# Substitutions in a minibinder against SUMO

The target was small ubiquitin-related modifier (SUMO), a protein that cells attach to other proteins to regulate them.

Target sequence: MSDTETKPSSQDGGDKKDGEYIKLKVIGQDSSEIHFKVKMTTHLKKLKESYSQRQGVPASTLRFLFEGQRIADNQTPKELGMEDEDVIEVYQEQTGGFWNH

Starting minibinder sequence: SPPDVYVYDAAGVLARYGPEILRGFDRVLEEMEREAERREEVEPVEEFERRLNERLRRRGLPPLPPELLRHLVENDAGFLRSILRSELRRRRQ

Backbone model:
Amino acid sequence: MSDTETKPSSQDGGDKKDGEYIKLKVIGQDSSEIHFKVKMTTHLKKLKESYSQRQGVPASTLRFLFEGQRIADNQTPKELGMEDEDVIEVYQEQTGGFWNH
Amino acid sequence: SPPDVYVYDAAGVLARYGPEILRGFDRVLEEMEREAERREEVEPVEEFERRLNERLRRRGLPPLPPELLRHLVENDAGFLRSILRSELRRRRQ
């Protein structure tokens, strides 16, 4: 209840509480979009796994980028400074084990 | 307790409709959004759904399929409209 500190109804990301959701767009190489709603403190491994399951491929075959940088499993939207309507791009992982350095 | 992650993948259900129907969904949602903004009142979801489907029927459109209704109910009309408009843009490109 007390997590409603948003006196102005602004949608600035700075007003979001840790337990609140943001909406992200995940865009595949075919320009398809899947929309996610994730908590600001959720490890993005959960998003990666959910997306991979829906695509029918192991999560290890995909890489997820935010602003050109690879998203690690233990990172959160809060740590990455994500805001509503931010975009995650998905690419095929190019490597067998030794190329994932 | 609620899940950490919700997934809204409408591609399969959207593929069942041509652009004319998707534009119709978008237009009716826009009308209802504008009306809600003027009223500043919260409407029960069941009443909103009933009004939405009645307007769709009057335009000769099918009722909103359950998966799209889920997007609306769990979020809002603006979220569903964003999905519809994104799909329409994708088809034109």

The site centred on the target strand from E33 to K39 and the neighbouring helix carrying K46 and R54. It combined nonpolar side chains (I34, F36, V38) with many positive ones. Binder residues V5 to Y8 paired with that strand through backbone hydrogen bonds, while the binder's fourth helix lay against target K23, E33 and H35.

All structures and binding outcomes described here came from a prediction model, and none was measured. Each design was made from the parent sequence, meaning the best sequence up to that point.

## Design 1: S82A

Binder S82, in the fourth helix, had no consistent contact with the target. Engineered into the parent sequence, S82A loosened predicted binding. The model could no longer place the binder with confidence, and the contacts did not explain why removing this hydroxyl mattered.

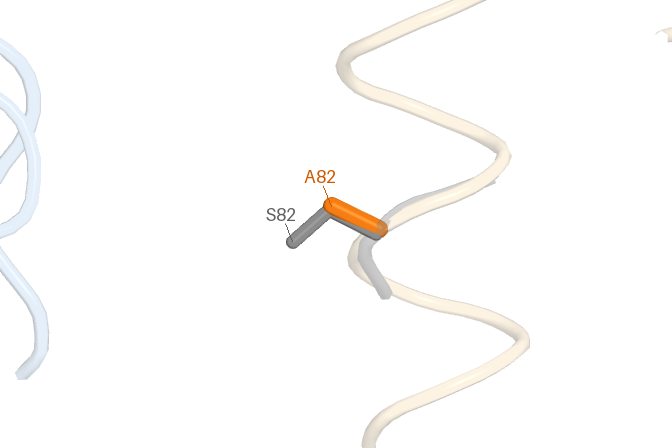
S82A on the parent pose, with the old side chain gray and the new one orange; target residues, blue elsewhere, were too distant to draw. Only one of the repeated predictions is pictured each time, with dashes for its possible hydrogen bonds; the text counts only contacts that most of the models share.

## Design 2: L69A and N75D

Both positions lay in binder loops. L69 made no lasting target contact, whereas N75 rested against target K23 and hydrogen-bonded to target K37. The predicted call on the pair was reduced binding. No reliable pose emerged, and this design could not separate the shortened leucine from the added negative charge.

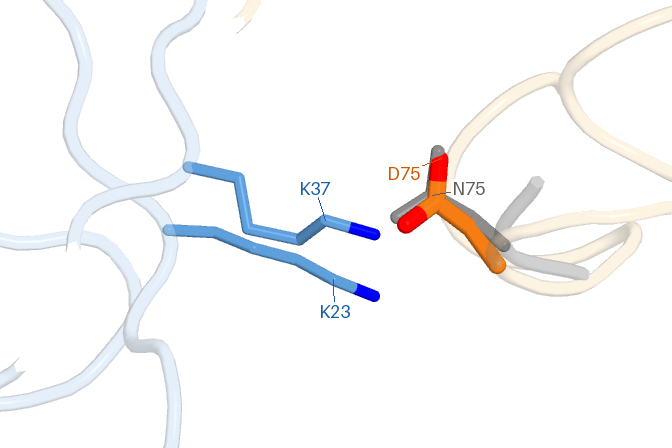
N75D on the parent pose, with target K23 and K37.

## Design 3: N75D

Here N75D was made alone, turning the binder amide beside target K23 and K37 into a carboxylate. The prediction placed it below the parent sequence, with an uncertain binding pose. An acid near two lysines might have seemed attractive, but charge pairing alone was evidently a poor guide here.

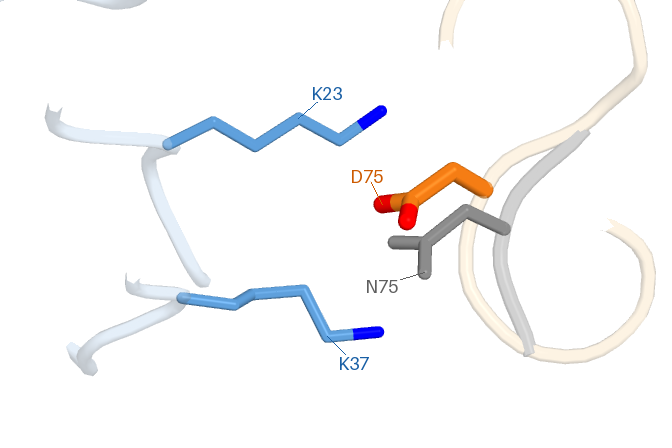
The single substitution N75D on the parent pose, beside target K23 and K37.

## Design 4: Y8S

Binder Y8 shared a backbone hydrogen bond with target H35 and lay against H35 and K37. Introduced into the binder, Y8S left predicted affinity roughly conserved, and the parent sequence was kept. The binder adopted a different pose in which S8 had no regular target contact, so the tie did not show that the ring was dispensable in the original arrangement.

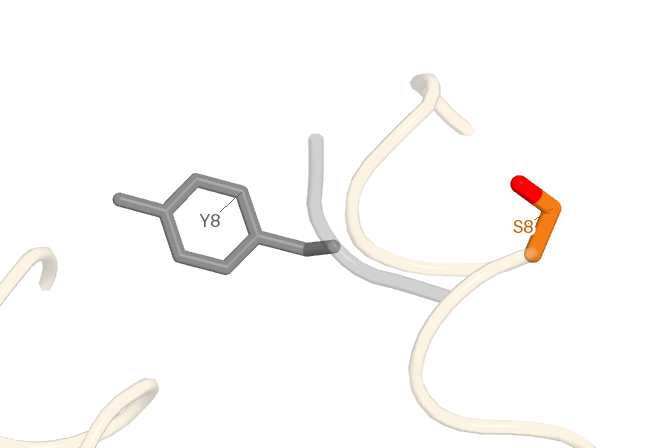
Y8S with the old binder laid onto the new pose, and no target residue within drawing range.

## Design 5: F79L and S86G

In the binder's fourth helix, F79 leaned on target K23 and H35, and S86 hydrogen-bonded to target E33. Together, the substitutions were predicted to loosen binding. The complex had no dependable pose. Loss of the ring, loss of the hydroxyl or glycine's tendency to destabilize helices could each have contributed.

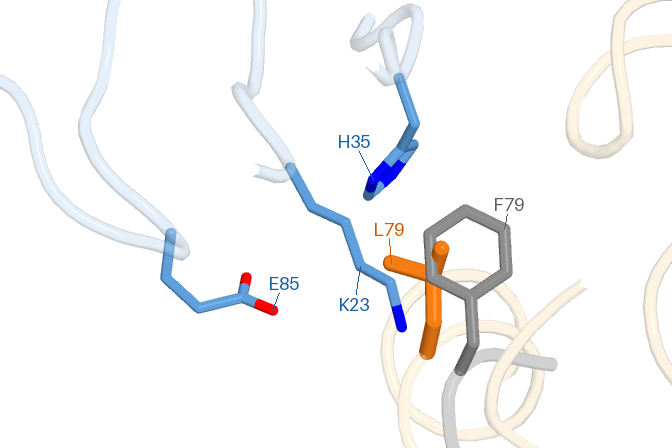
F79L on the parent pose, with target K23, H35 and E85.

## Design 6: P2E and Y8G

Binder P2, in the opening loop, only grazed target Y21 and K39, while the strand residue Y8 engaged target H35 and K37. The predicted call was essentially unchanged binding, and neither substitution was carried forward. Neither new residue held a contact with the target. As with Y8S, the pose changed, suggesting that the tyrosine helped specify how the binder docked.

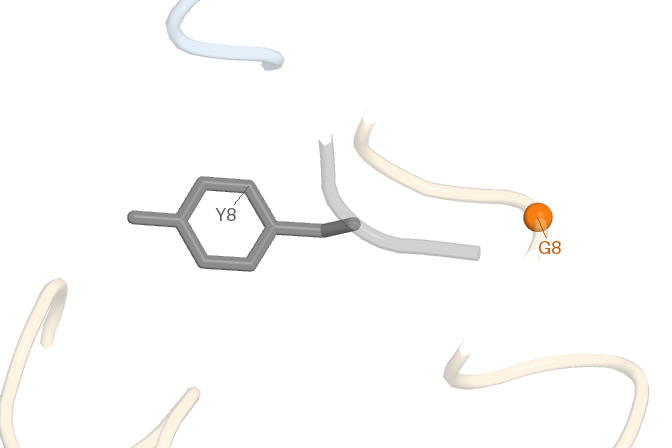
Y8G with the old binder laid onto the new pose, and no target residue near enough to show.

## Design 7: Y8L and N75E

Leucine replaced the binder tyrosine lying on target H35 and K37, and glutamate replaced the binder asparagine beside target K23 and K37. Modelling against the target placed this design below the parent sequence and left its pose unresolved. The result echoed the earlier acid at position 75, although the leucine's share could not be isolated.

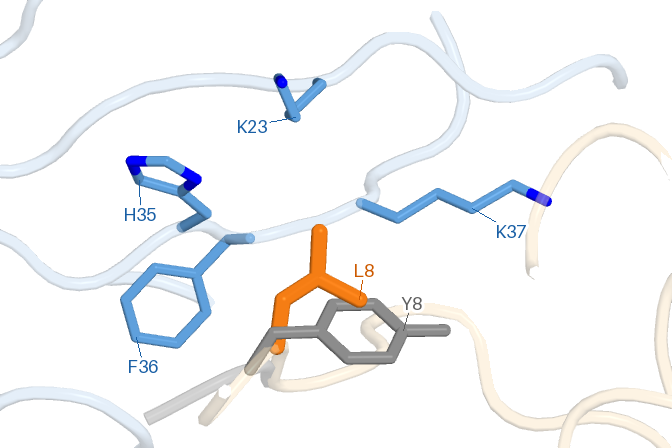
Y8L with target K23, H35, F36 and K37.

## Design 8: E74K and D76N

Binder loop residue E74 hydrogen-bonded through its backbone to target K37, and binder D76 brushed target K23. With both substitutions introduced, predicted affinity was compromised. No trustworthy pose was available to inspect. Removing two acids and adding a lysine plausibly made the loop a poorer match for this positive surface.

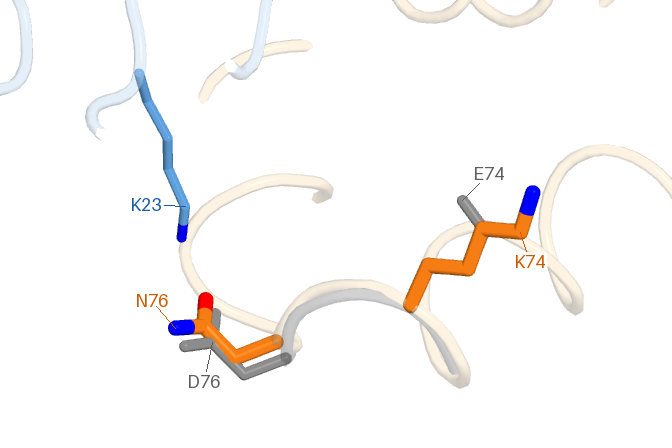
E74K and D76N on the parent pose, with target K23.

## Design 9: Y6E and F79A

Binder strand residue Y6 lay against target Y21 and K37 and paired with the K37 backbone. Binder F79 covered target K23 and H35. Built into the parent sequence, the pair weakened modelled binding, and the binder's placement became uncertain. Stripping away two aromatic rings probably cost packing surface, though neither loss was tested alone.

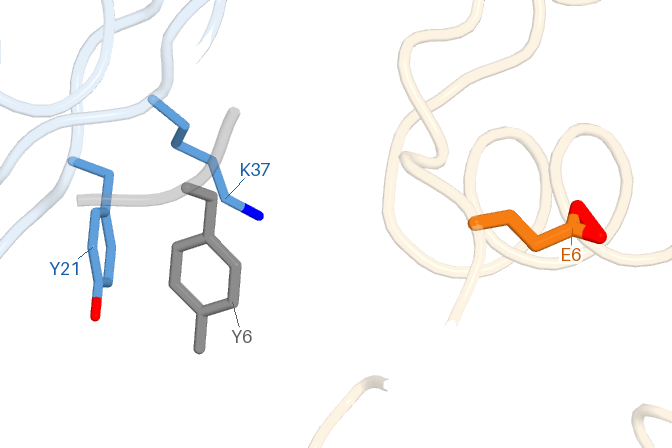
Y6E on the parent pose, with target Y21 and K37.

## Design 10: I83A

Binder I83 extended from the fourth helix to meet target H35. The prediction for I83A was reduced binding, without a well-defined pose. Alanine generally suits a helix, so the likelier problem was that its methyl group could not fill the space against the histidine ring.

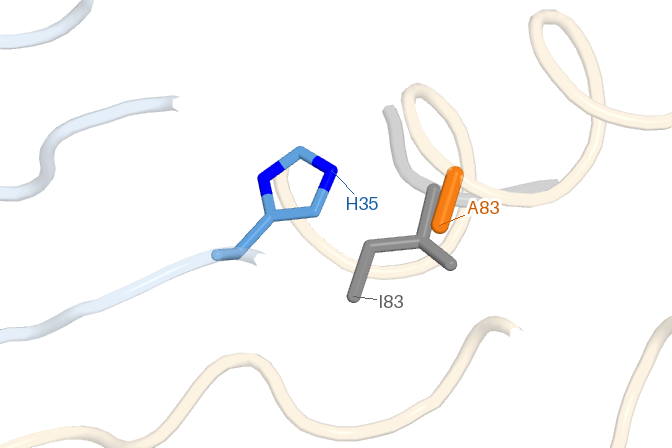
I83A on the parent pose, with target H35.

## Design 11: S86K

Binder S86, also in the fourth helix, hydrogen-bonded to target E33. S86K ranked below the parent sequence in predicted binding and yielded no convincing pose. Lysine could in principle have paired with that glutamate, but its length, or repulsion from nearby target K25, may have outweighed the attraction.

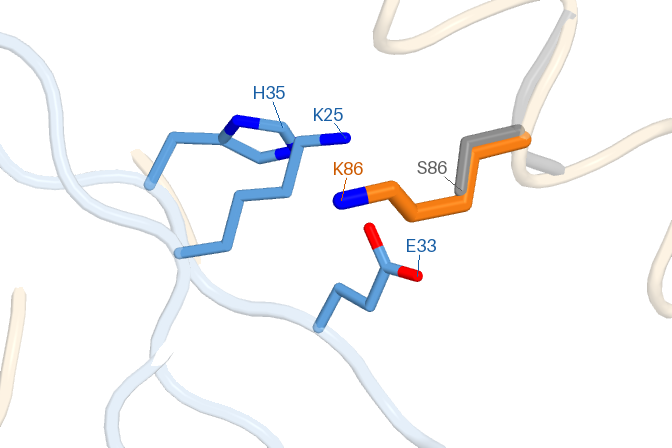
S86K on the parent pose, with target K25, E33 and H35.

## Design 12: H71N and N75D

Binder loop residue H71 had no persistent target contact, while binder N75 touched target K23 and hydrogen-bonded to K37. Introduced together, H71N and N75D gave a greatly improved predicted affinity, and this design became the parent sequence.

N71 formed a backbone hydrogen bond to target K37, binder E74 lost its own, and D75 no longer held contact with the target. In the fourth helix, F79 gained packing against target K37, S82 a hydrogen bond to target H35, and S86 packing against target E33. A rearranged loop may have let the helix seat more closely. Since N75D alone had fared worse, H71N appeared to make the difference, but whether it needed D75 was not tested.

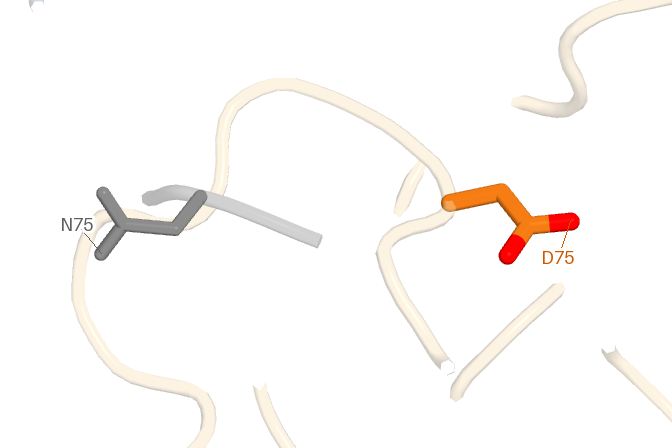
N75D with the old binder laid onto the new pose, and no target residue close enough to draw.

## Design 13: V7L and I83L

Binder V7, in the strand, sat against target F36 and R54, and binder I83 against target H35. Engineered into the new parent sequence, the two leucines loosened predicted binding sharply. Both kept their partners, and L7 also reached target I34. However, binder N71 lost its bond to target K37, and binder R89 moved away from the like-charged target K25. Altered branching may have shifted the fit at a cost that extra packing and less repulsion could not repay.

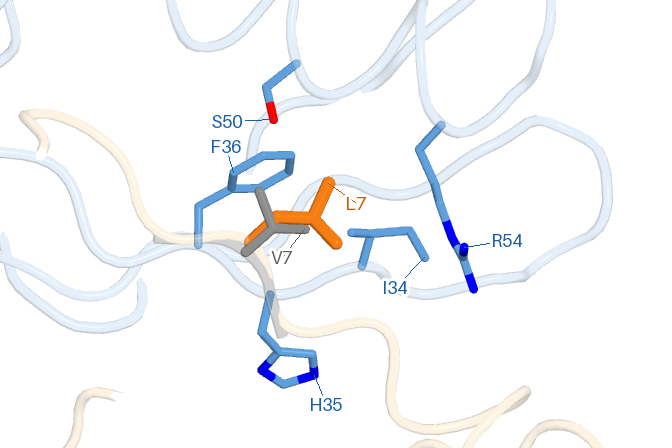
V7L with target I34, H35, F36, S50 and R54.

## Design 14: P3I and Y6L

Binder loop residue P3 made a backbone hydrogen bond to target Y21, and binder Y6 contacted target Y21 and K37. The predicted call was greatly reduced binding, with no secure pose. Proline's rigidity and tyrosine's flat ring may both have supported the fit around target Y21, but their effects could not be separated.

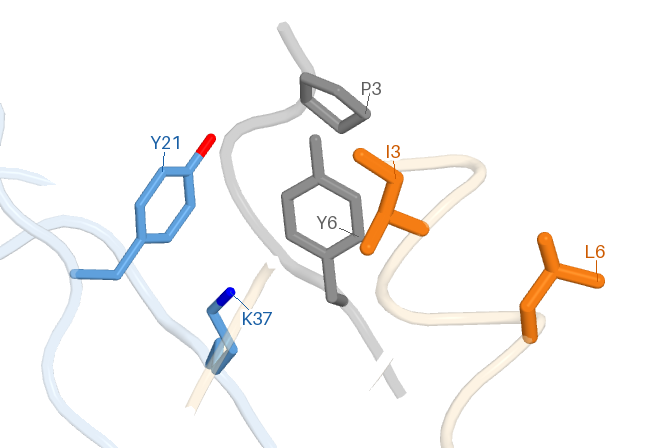
Y6L and P3I on the parent pose, with target Y21 and K37.

## Design 15: F79L

Binder F79 now spanned target K23, H35 and K37. The prediction placed F79L far below the parent sequence. Leucine still met target K23 and H35 but lost K37, and the bond from binder N71 to that lysine also disappeared. The broad ring probably helped hold the lysine's hydrocarbon stem in place, a job for which nonpolar character alone seemed insufficient.

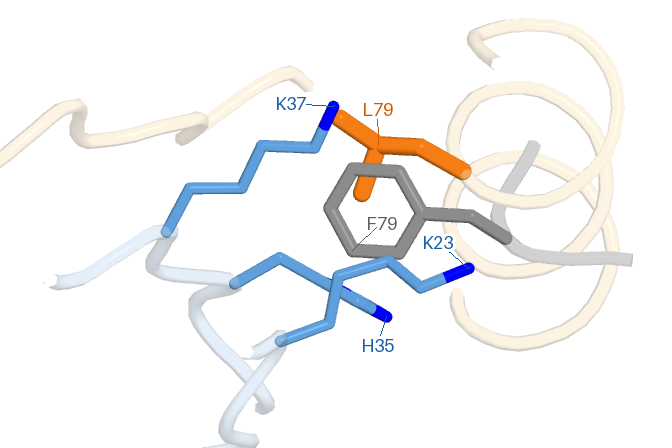
F79L with target K23, H35 and K37.

## Design 16: I83N

This substitution put a polar amide where binder I83 rested on target H35. Introduced into the binder, I83N severely compromised computed affinity, and no pose could be assigned with confidence. Taken with I83A, it suggested that this helix position needed nonpolar bulk.

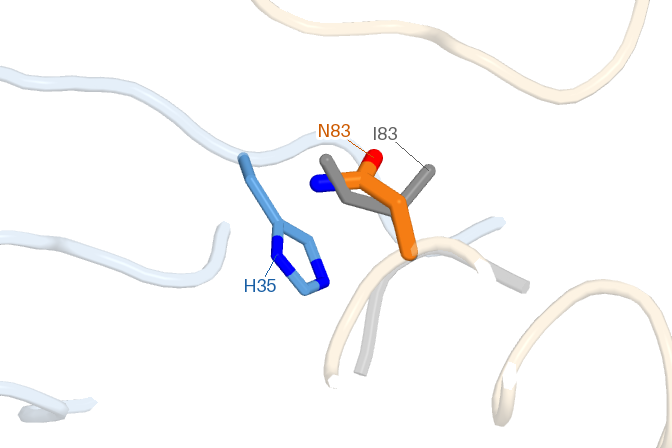
I83N with target H35.

## Design 17: D4Q

Binder D4, just before the strand, formed salt bridges with target K39 and K46, bonded to the K39 backbone, and nestled against T42 and K46. Placed in the parent sequence, D4Q loosened predicted binding by a large margin. The pose became unreliable, plausibly because a longer, neutral side chain could not sustain the salt bridges.

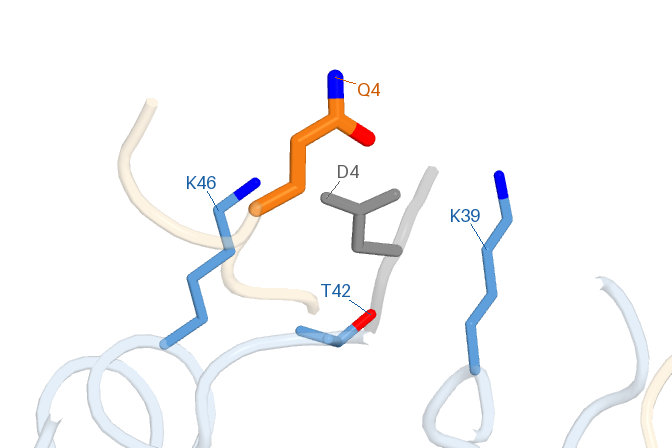
D4Q on the parent pose, with target K39, T42 and K46.

## Design 18: S82A

In the parent sequence carrying H71N and N75D, binder S82 hydrogen-bonded to target H35. The predicted call on S82A was enhanced binding, and the substitution was carried forward. A82 only skimmed target H35, which gained a hydrogen bond from binder S86 instead. Alanine may have steadied the helix while freeing the histidine for another partner. The same substitution had fared worse in the starting sequence, so any such benefit apparently depended on the altered loop.

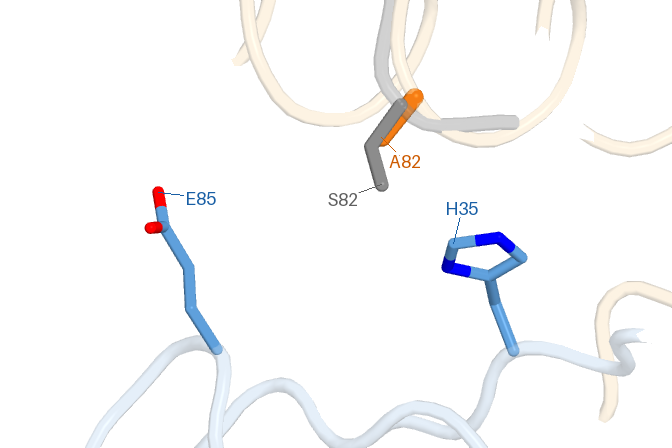
S82A with target H35 and E85.

## Design 19: D4E

Binder D4 still bridged target K39 and K46 and touched T42. Glutamate kept its charge and added a methylene group. Modelling placed D4E far below the parent sequence. E4 retained the backbone bond to target K39 and packing against K46, but lost the salt bridges and the T42 contact. Hydrogen bonds from binder P2 to target K39 and from binder S86 to target H35 also vanished. With D4Q, this suggested that the site required a charge at aspartate's shorter reach.

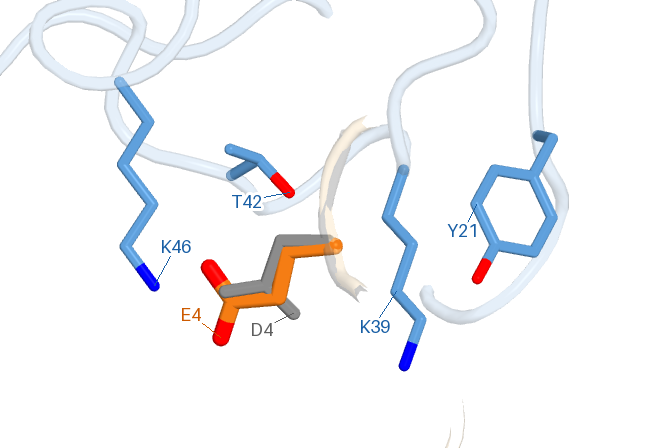
D4E with target Y21, K39, T42 and K46.

## The resulting binder

The best sequence overall was design 18, carrying H71N, N75D and S82A. Its predicted binding was far better than that of the start, and its interface was modelled with confidence.

Final sequence: SPPDVYVYDAAGVLARYGPEILRGFDRVLEEMEREAERREEVEPVEEFERRLNERLRRRGLPPLPPELLRNLVEDDAGFLRAILRSELRRRRQ

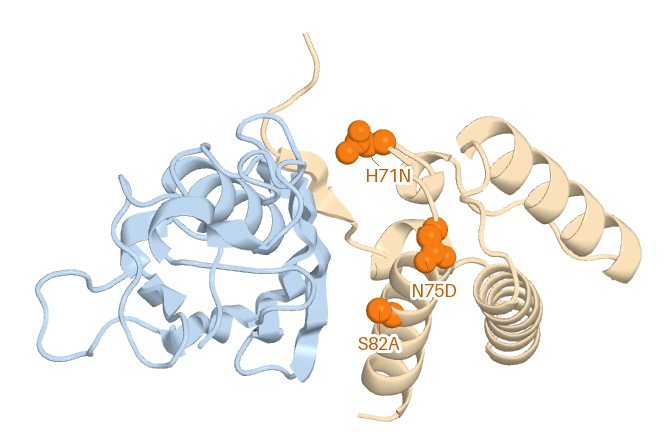
The whole final complex, with the target pale blue, the binder pale orange, and the side chains of binder N71, D75 and A82 as orange spheres.

## What this target wanted from a binder

The predictions favored a binder strand paired with the target's backbone at H35, K37 and K39. Aspartate at binder position 4 reached target K39 and K46, and neither glutamate nor glutamine could replace it. Compact valines at positions 5 and 7 met the surface around target F36, while tyrosines at 6 and 8 lay along target Y21, H35 and K37. Evidence for these strand side chains was less direct: V5 was never varied, Y6 and V7 changed only alongside other residues, and designs with small residues at 8 held level in different poses.

On the fourth helix, the predictions favored an aromatic ring at 79, isoleucine at 83 and a small hydrogen-bonding serine at 86, all gathered around target H35. In the preceding loop, the best design used N71 to bond to target K37 and D76 to form salt bridges with target K23 and K37. Aspartate at 75 was favored only in company with N71, and alanine at 82 only once both were present.

The changes to avoid, according to the predictions, were lengthening or neutralizing binder D4, shrinking F79, making I83 small or polar, and adding positive charge near the target's lysines. Even conservative substitutions carried large predicted costs, so side chains needed the appropriate length and shape as well as suitable chemistry.